The target was a DUF2845 domain-containing protein from Pseudomonadaceae.

Target sequence: MQLTRNAVTLLVTAVLAVINTSAYASMRCSNGIISEGDSTLVVLDKCGEPASSQTIPPVIGANGLPQNNSVTIENWVYGPDNGASRYLKFIDGKLVKIETRR

Starting nanobody, numbered sequentially rather than by an antibody scheme: QLQLVESGGGLVQAGGSMRLSCAASGTLSLYSVGWHRQAPGKQRELVARIIGSITSYDDSVKGRFTISRDNTKNTVYLQMNSLKVEDTAVYYCAARPRTDGIGYEELPDYWGQGTQVTVSS

Co-folded model of the target and the binder:
């Protein structure tokens, strides 16, 4: 029964396509669009100075060097603009999250 | 209206250090300032930026280059350490008015004339 096998194949393919269709978050700034994966340099260039920023440095080991798997976290906030603020998280200088809060 | 003059370039051995200066005709702390470079046959690239107290660097120069500002001299510096042959380029200082970036029209940069940095092996 070819119709039943084709229907199952189409449903499985559609489910897999939905699961695999992820959009990276992006944000329009005065000098262009930023996206997840962009560096702090790109974001600073395109978006300018954040309203606030916080840097959580990596954990330093006994030898005076960062421990393995320790990362630098930066949290930047842009806005408010038209009642909304944008919260940007960077891990080791790469943008990993853009969240809009009203 | 803002004029920028770069200085401090020249010839240096690989592994050496050099400090570039960008002197401004106006109050430079009111600007976002970037150092750009253009190697022969390549597009101009941003390598460091300073806005207020926030600095950021391209991955190729992190840990080797430091951007800083001296407001009393109205000057921005690029300290370049552990220089490599691939750092050879014309280095340009550029400035644009500070902005928080959201919802604003893109503002043009004011550019200096550039200073040559040559790193020999």
């Amino acid at each position: 029964m070819q119709l039943t096998r084709n229907a199952v194949t189409l449903l499985v393919t559609a489910v897999l396509a939905v699961i695999n269709t992820s959009a990276y978050a992006s944000m329009r700034c005065s000098n262009g669009i930023i996206s997840e994966g962009d560096s702090t340099l790109v974001v600073l260039d395109k978006c300018g100075e954040p309203a606030s920023s916080q840097t959580i440095p990596p954990v330093i080991g006994a030898n005076g060097l960062p421990q393995n798997n320790s990362v630098t976290i930066e949290n930047w906030v842009y806005g408010p603009d038209n009642g909304a603020s944008r919260y940007l998280k960077f891990i080791d200088g790469k943008l990993v999250k853009i969240e809009t809060r009203r | 209206q803002l004029q920028l003059v770069e200085s401090g370039g020249g010839l240096v051995q690989a592994g050496g250090s050099m400090r570039l200066s960008c002197a401004a005709s106006g109050t430079l702390s009111l600007y976002s300032v970037g150092w750009h470079r253009q190697a022969p046959g390549k597009q101009r690239e941003l390598v460091a930026r300073i806005i207020g107290s926030i600095t950021s660097y391209d991955d190729s120069v992190k840990g080797r280059f430091t951007i800083s500002r001296d407001n009393t001299k109205n000057t921005v510096y690029l300290q370049m350490n552990s220089l490599k042959v691939e750092d050879t380029a014309v280095y340009y200082c550029a400035a644009r008015p500070r902005t928080d970036g959201i919802g604003y029209e893109e503002l043009p940069d004011y550019w200096g004339q550039g200073t040559q940095v040559t790193v020999s092996s």

All structures and binding changes were computed, not measured, and reflect how a prediction rated each variant's interface.

The first design, I102→E in the binder's CDR3, was predicted to destabilize the complex relative to the start. The isoleucine had rested against the target's M27, Y78 and D81, and the glutamate variant could not be placed reliably. A carboxylate probably suited neither the nonpolar surfaces of methionine and tyrosine nor the negative charge of aspartate. The starting nanobody remained the running best.

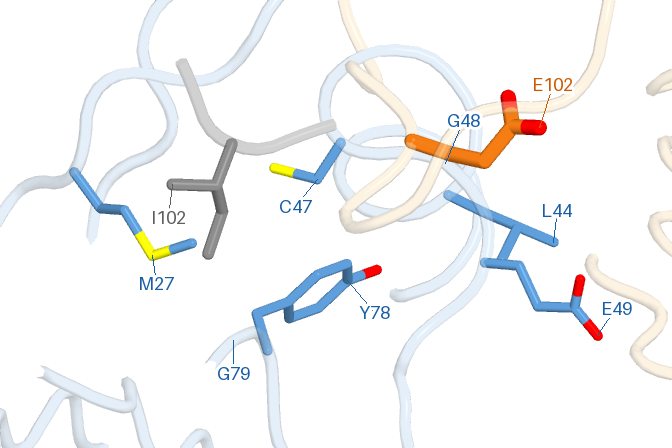
I102→E overlaid on the earlier pose, with the old side chain in gray, the new one in orange and target residues, including M27, E49 and Y78, in blue. Throughout, dashed lines are the polar contacts of just the one model drawn; the description keeps to bonds found in a majority of the models.

Two CDR3 replacements, I102→Y/E106→L, were together predicted to destabilize the complex and were set aside. E106 had touched the target's N31 and formed a backbone hydrogen bond with its S30, but the variant's contacts were uncertain. Tyrosine may have been too bulky for the space I102 occupied, although the effect of the leucine could not be separated from it.

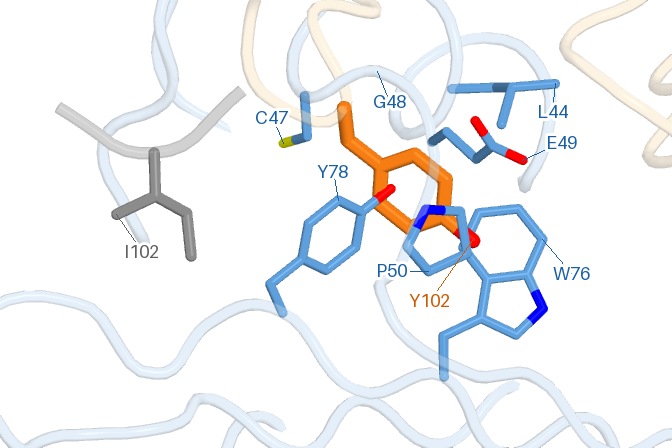
I102→Y overlaid on the earlier pose, near target residues L44, P50, W76 and Y78.

For R96→T/T99→Y, also in CDR3, the prediction was a less stable complex, leaving the running best unchanged. R96 had lain against the target's N31 and held its D45 through both a salt bridge and a hydrogen bond to the backbone. T99 had paired its own backbone with that of the target's E49. No dependable pose emerged, but threonine lacks arginine's reach and charge, and tyrosine might have crowded the loop. Either could have been responsible.

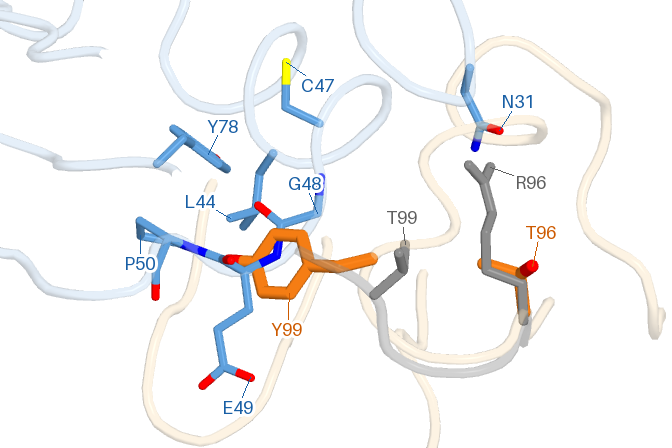
R96→T/T99→Y superimposed on the earlier pose, with target residues including N31, E49 and Y78.

The single CDR3 replacement G101→L was predicted to destabilize the complex and was not kept. The glycine had made main-chain hydrogen bonds with the target's S30 and C47. Having no side chain, glycine can approach another backbone closely and adopt angles that strain other residues. Leucine plausibly interfered with that approach, though its position was too uncertain to confirm this.

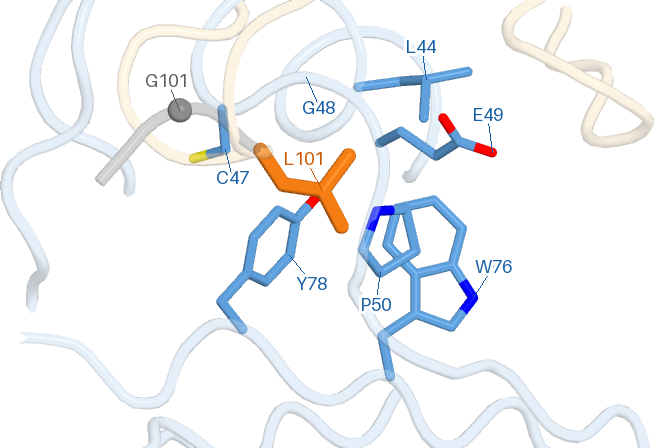
G101→L laid onto the earlier pose, beside target residues including C47, G48 and Y78.

Next came R98→S/E106→Y in CDR3, a design predicted to destabilize the complex, so the start was retained. R98 had formed a salt bridge with the target's E49, which neutral serine cannot reproduce, while tyrosine put a large ring where E106 had met the target's S30 and N31. Losing the charge pair was a reasonable explanation, but without a trustworthy pose or separate variants, neither replacement could be singled out.

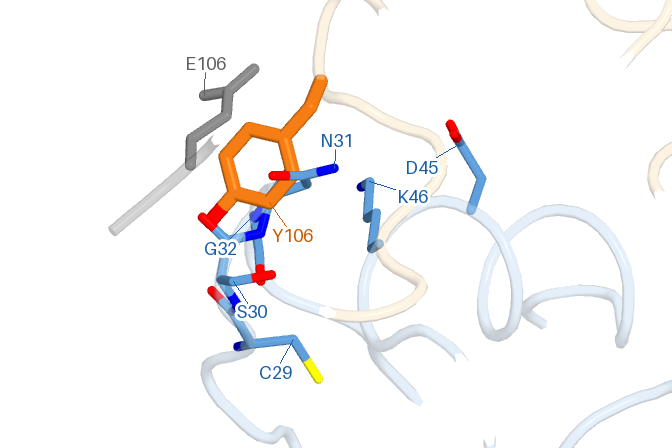
E106→Y overlaid on the earlier pose, near target residues S30, N31 and K46.

In CDR2, I54→V was predicted to make the complex less stable and was dropped. I54 had nestled against the target's L44, P50 and W76, a hydrophobic cluster. Valine has similar chemistry but is one carbon smaller, so it may have filled this patch less completely. The variant's own contacts could not be assigned with confidence.

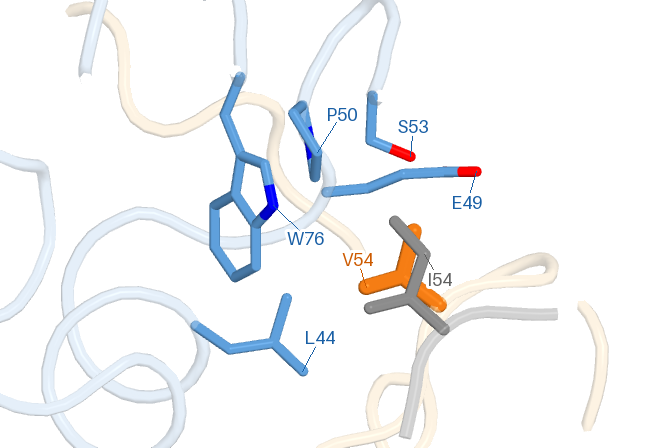
I54→V with target residues including L44, P50 and W76.

The CDR3 replacement E106→P was predicted to stabilize the complex, and this design became the running best. Glutamate had made a backbone hydrogen bond with the target's S30 and leaned on N31, whereas proline only grazed both. The contacts therefore did not explain the gain. Proline might have favored a useful loop shape, or removing a negative charge might have helped near a site with several acidic residues.

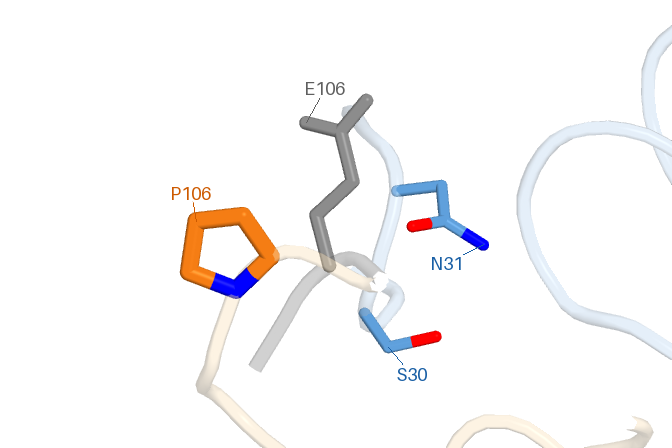
E106→P beside the target's S30 and N31.

On that background, S56→A in CDR2 was predicted to stabilize the complex greatly, and it joined P106 in the running best. Serine had hydrogen-bonded to the target's T40 and to the backbone of L41. Alanine gave up those bonds but still sat snugly against both residues, while elsewhere the binder's R96 lost its contact with the target's N31. A hydroxyl must shed water to enter an interface, and its new hydrogen bonds do not always repay that cost. A small nonpolar group seemed to suit this spot better.

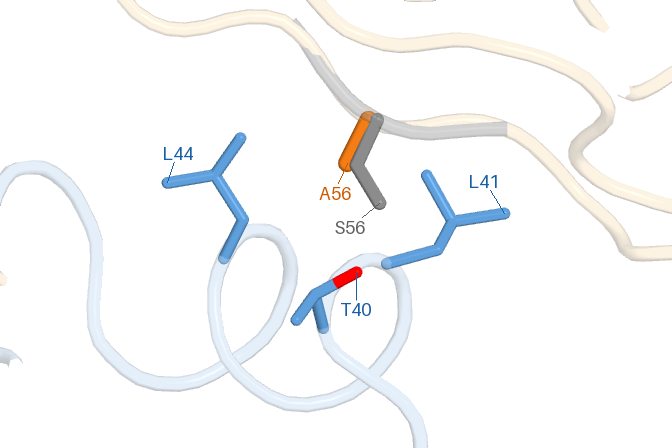
S56→A beside the target's T40, L41 and L44.

Combining A56→L/P106→S, in CDR2 and CDR3, was predicted to destabilize the complex severely, and neither replacement was kept. Alanine had fitted against the target's T40 and L41, and proline had skimmed its S30 and N31. How the variant would sit was unclear. Leucine could have overfilled a tight space, and serine could have loosened the loop, but this design alone could not distinguish the two.

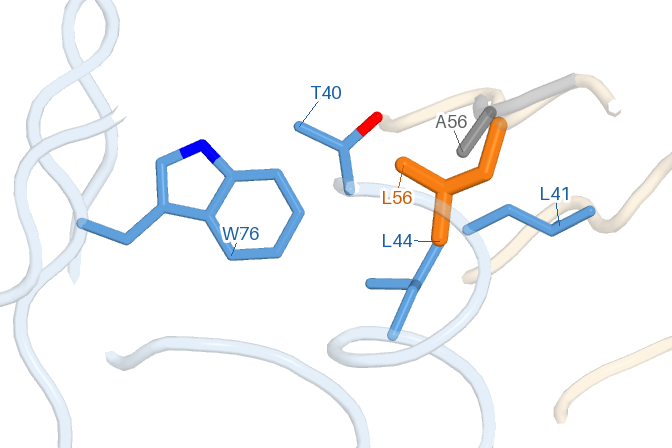
A56→L superimposed on the earlier pose, with the target's T40, L41, L44 and W76.

With Y57→F in CDR2, the predicted stability of the complex was essentially unchanged, and the running best kept its tyrosine. Both rings made only glancing contact with the target's L41. The hydroxyl that distinguishes them apparently contributed little to this interface.

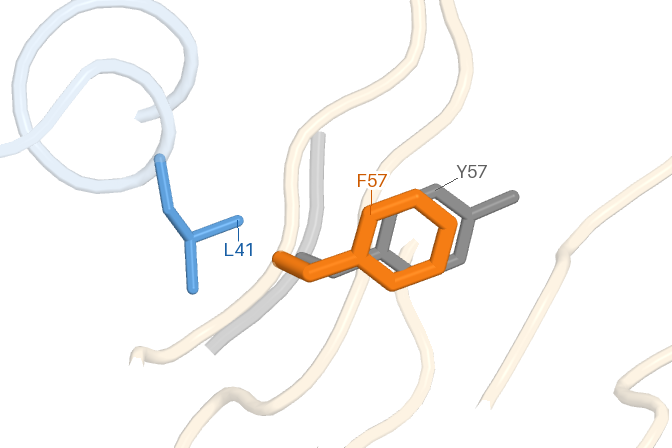
Y57→F next to the target's L41.

Made on its own, A56→L was predicted to destabilize the complex sharply, so alanine stayed. The close fit against the target's T40 and L41 gave way to an unreliable pose. Because P106 was still present, leucine alone was enough to cause a large loss. Together with the serine comparison, this suggested that nonpolar character helped at position 56 only if the side chain stayed small.

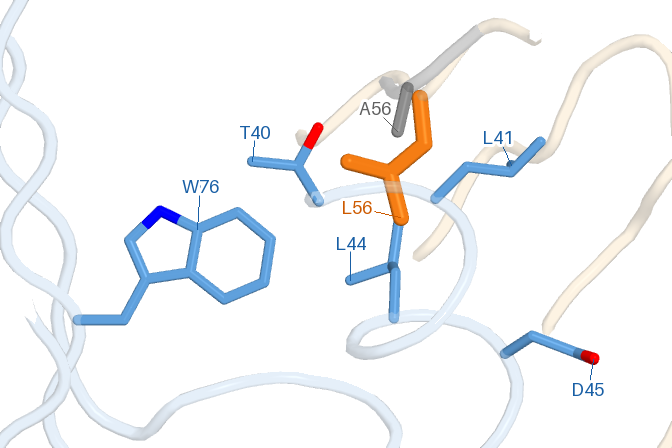
A56→L laid onto the earlier pose, among target residues including T40, L41 and D45.

The CDR3 pair R98→N/G101→I brought a large predicted destabilization and was discarded. In the running best, R98 had paired with the target's E49, and the G101 backbone had bonded to its S30 and C47. The new contacts were not dependable. Asparagine removed the positive charge, and branched isoleucine probably hindered the close backbone approach. Both readings agreed with the earlier designs at these positions, though their shares of the loss were unknown.

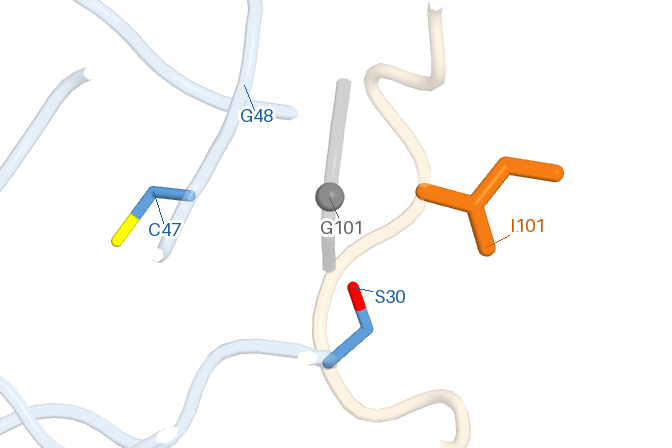
G101→I overlaid on the earlier pose, with the target's S30, C47 and G48.

The design I51→D/T99→N, spanning CDR2 and CDR3, was predicted to destabilize the complex strongly and did not displace the running best. I51 had covered the target's L44, G48 and E49, and T99 had bonded to the E49 backbone. Although the variant could not be positioned reliably, aspartate would likely have traded hydrophobic contact for repulsion from E49. Asparagine could in principle have kept the backbone bond, but its effect was not isolated.

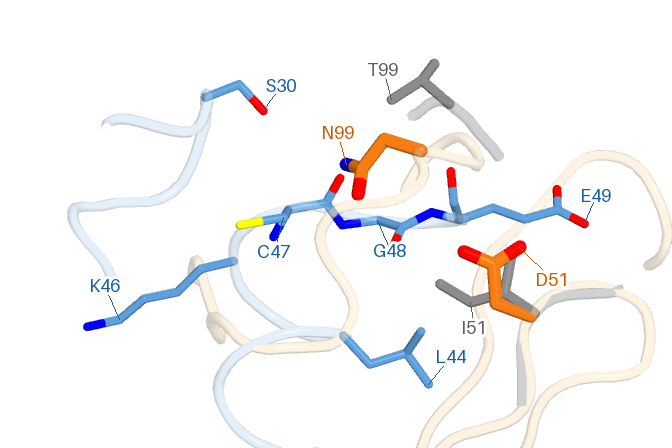
I51→D/T99→N superimposed on the earlier pose, near target residues L44, G48 and E49.

The replacement L107→W in CDR3 was predicted to be about neutral for the complex and was not carried forward. Like leucine, tryptophan merely brushed the target's N31, yet contacts shifted along the loop. The binder's G101 exchanged its backbone bond to the target's S30 for one to G79, while the binder's G103 and Y104 picked up contacts with S30. T99 lost its bond to the target's E49, and I102 no longer rested on the target's Y78. These gains and losses may have roughly cancelled.

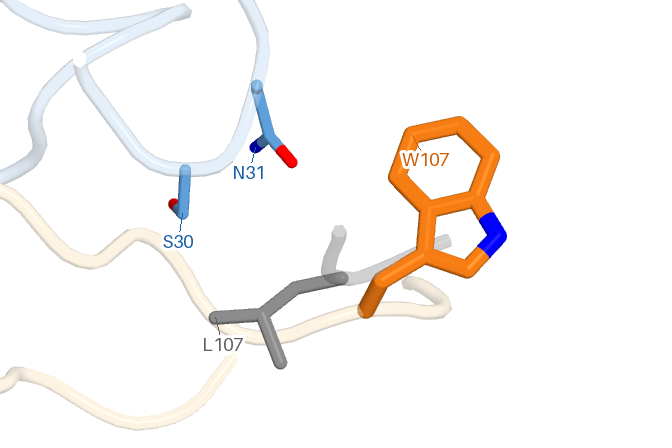
L107→W near the target's S30 and N31.

Together, R49→I/Y104→H, in CDR2 and CDR3, were predicted to stabilize the complex, and both entered the running best. The binder's R49 had lain against the target's L44 and D45, forming a salt bridge with the latter. Isoleucine lost the bridge but still touched both residues and also reached L41. Y104 had made no consistent contact, whereas H104 formed a backbone hydrogen bond to the target's S30. Better coverage of the leucines, the added bond, or both could have outweighed the lost charge pair.

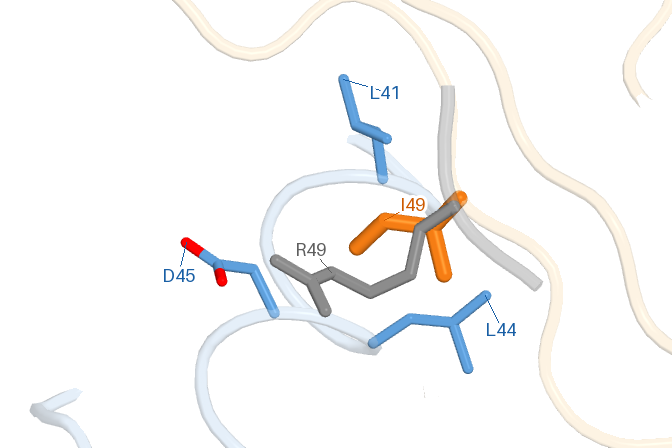
R49→I with the target's L41, L44 and D45.

The adjacent CDR2 replacements A56→G/Y57→G were predicted to destabilize the complex greatly and were not adopted. Where alanine had pressed against the target's T40 and L41, G56 only skimmed L41 and L44, and position 57 remained marginal to the interface. Farther away, R98 stopped resting against the target's E49, and G101 lost its hydrogen bonding to the target's S30. Removing the alanine methyl probably left a gap, and consecutive glycines may have made the segment too flexible, but the two replacements were not tested separately.

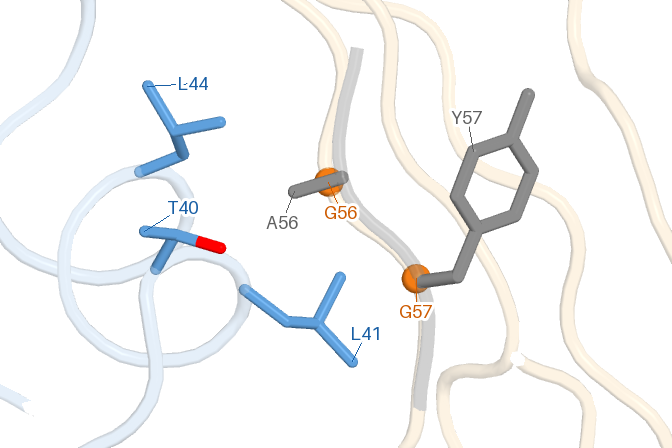
A56→G/Y57→G beside the target's T40, L41 and L44.

The best design overall carried R49→I/S56→A/Y104→H/E106→P. It was predicted to form a far more stable complex than the start, with a confidently modelled interface.

Its sequence: QLQLVESGGGLVQAGGSMRLSCAASGTLSLYSVGWHRQAPGKQRELVAIIIGSITAYDDSVKGRFTISRDNTKNTVYLQMNSLKVEDTAVYYCAARPRTDGIGHEPLPDYWGQGTQVTVSS

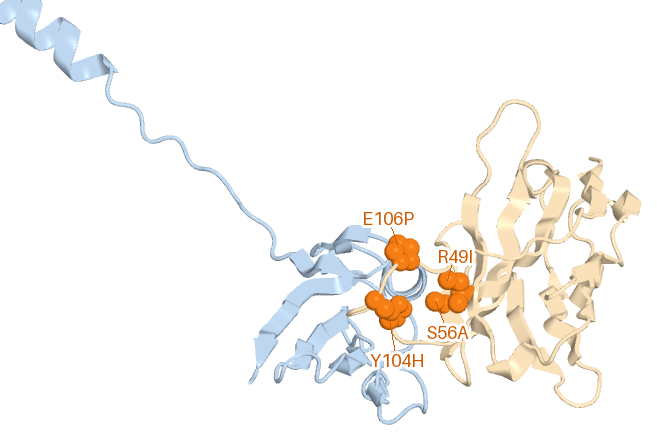
The whole final complex, with the target in pale blue, the binder in pale orange and the side chains of R49→I/S56→A/Y104→H/E106→P as orange spheres.

The predictions favored a binder that covered the target's T40, L41, L44, P50 and W76 with closely fitting nonpolar side chains. The binder's framework L46 and its CDR2 residues I49, I51, I54 and A56 supplied that surface. Size mattered, since isoleucine did better than valine at 54, and alanine far better than serine or leucine at 56. Around this patch, the best design kept complementary charges, with the binder's R96 paired to the target's D45, R98 to E49, and the untested D59 to K94.

In CDR3, the favored loop laid its backbone against the target's S30, C47 and E49 through T99, G101 and H104, set I102 against the target's C29 and Y78, and carried proline at 106. The replacements made singly at 57 and 107 offered no predicted gain. The predictions argued against a bulky side chain at 56 or 101, a shorter one at 54 and an acidic one at 102. Less directly, because the evidence came from paired replacements, they also disfavored aspartate at 51, tyrosine at 102, glycines at 56 and 57, and losing the arginine at 96 or 98.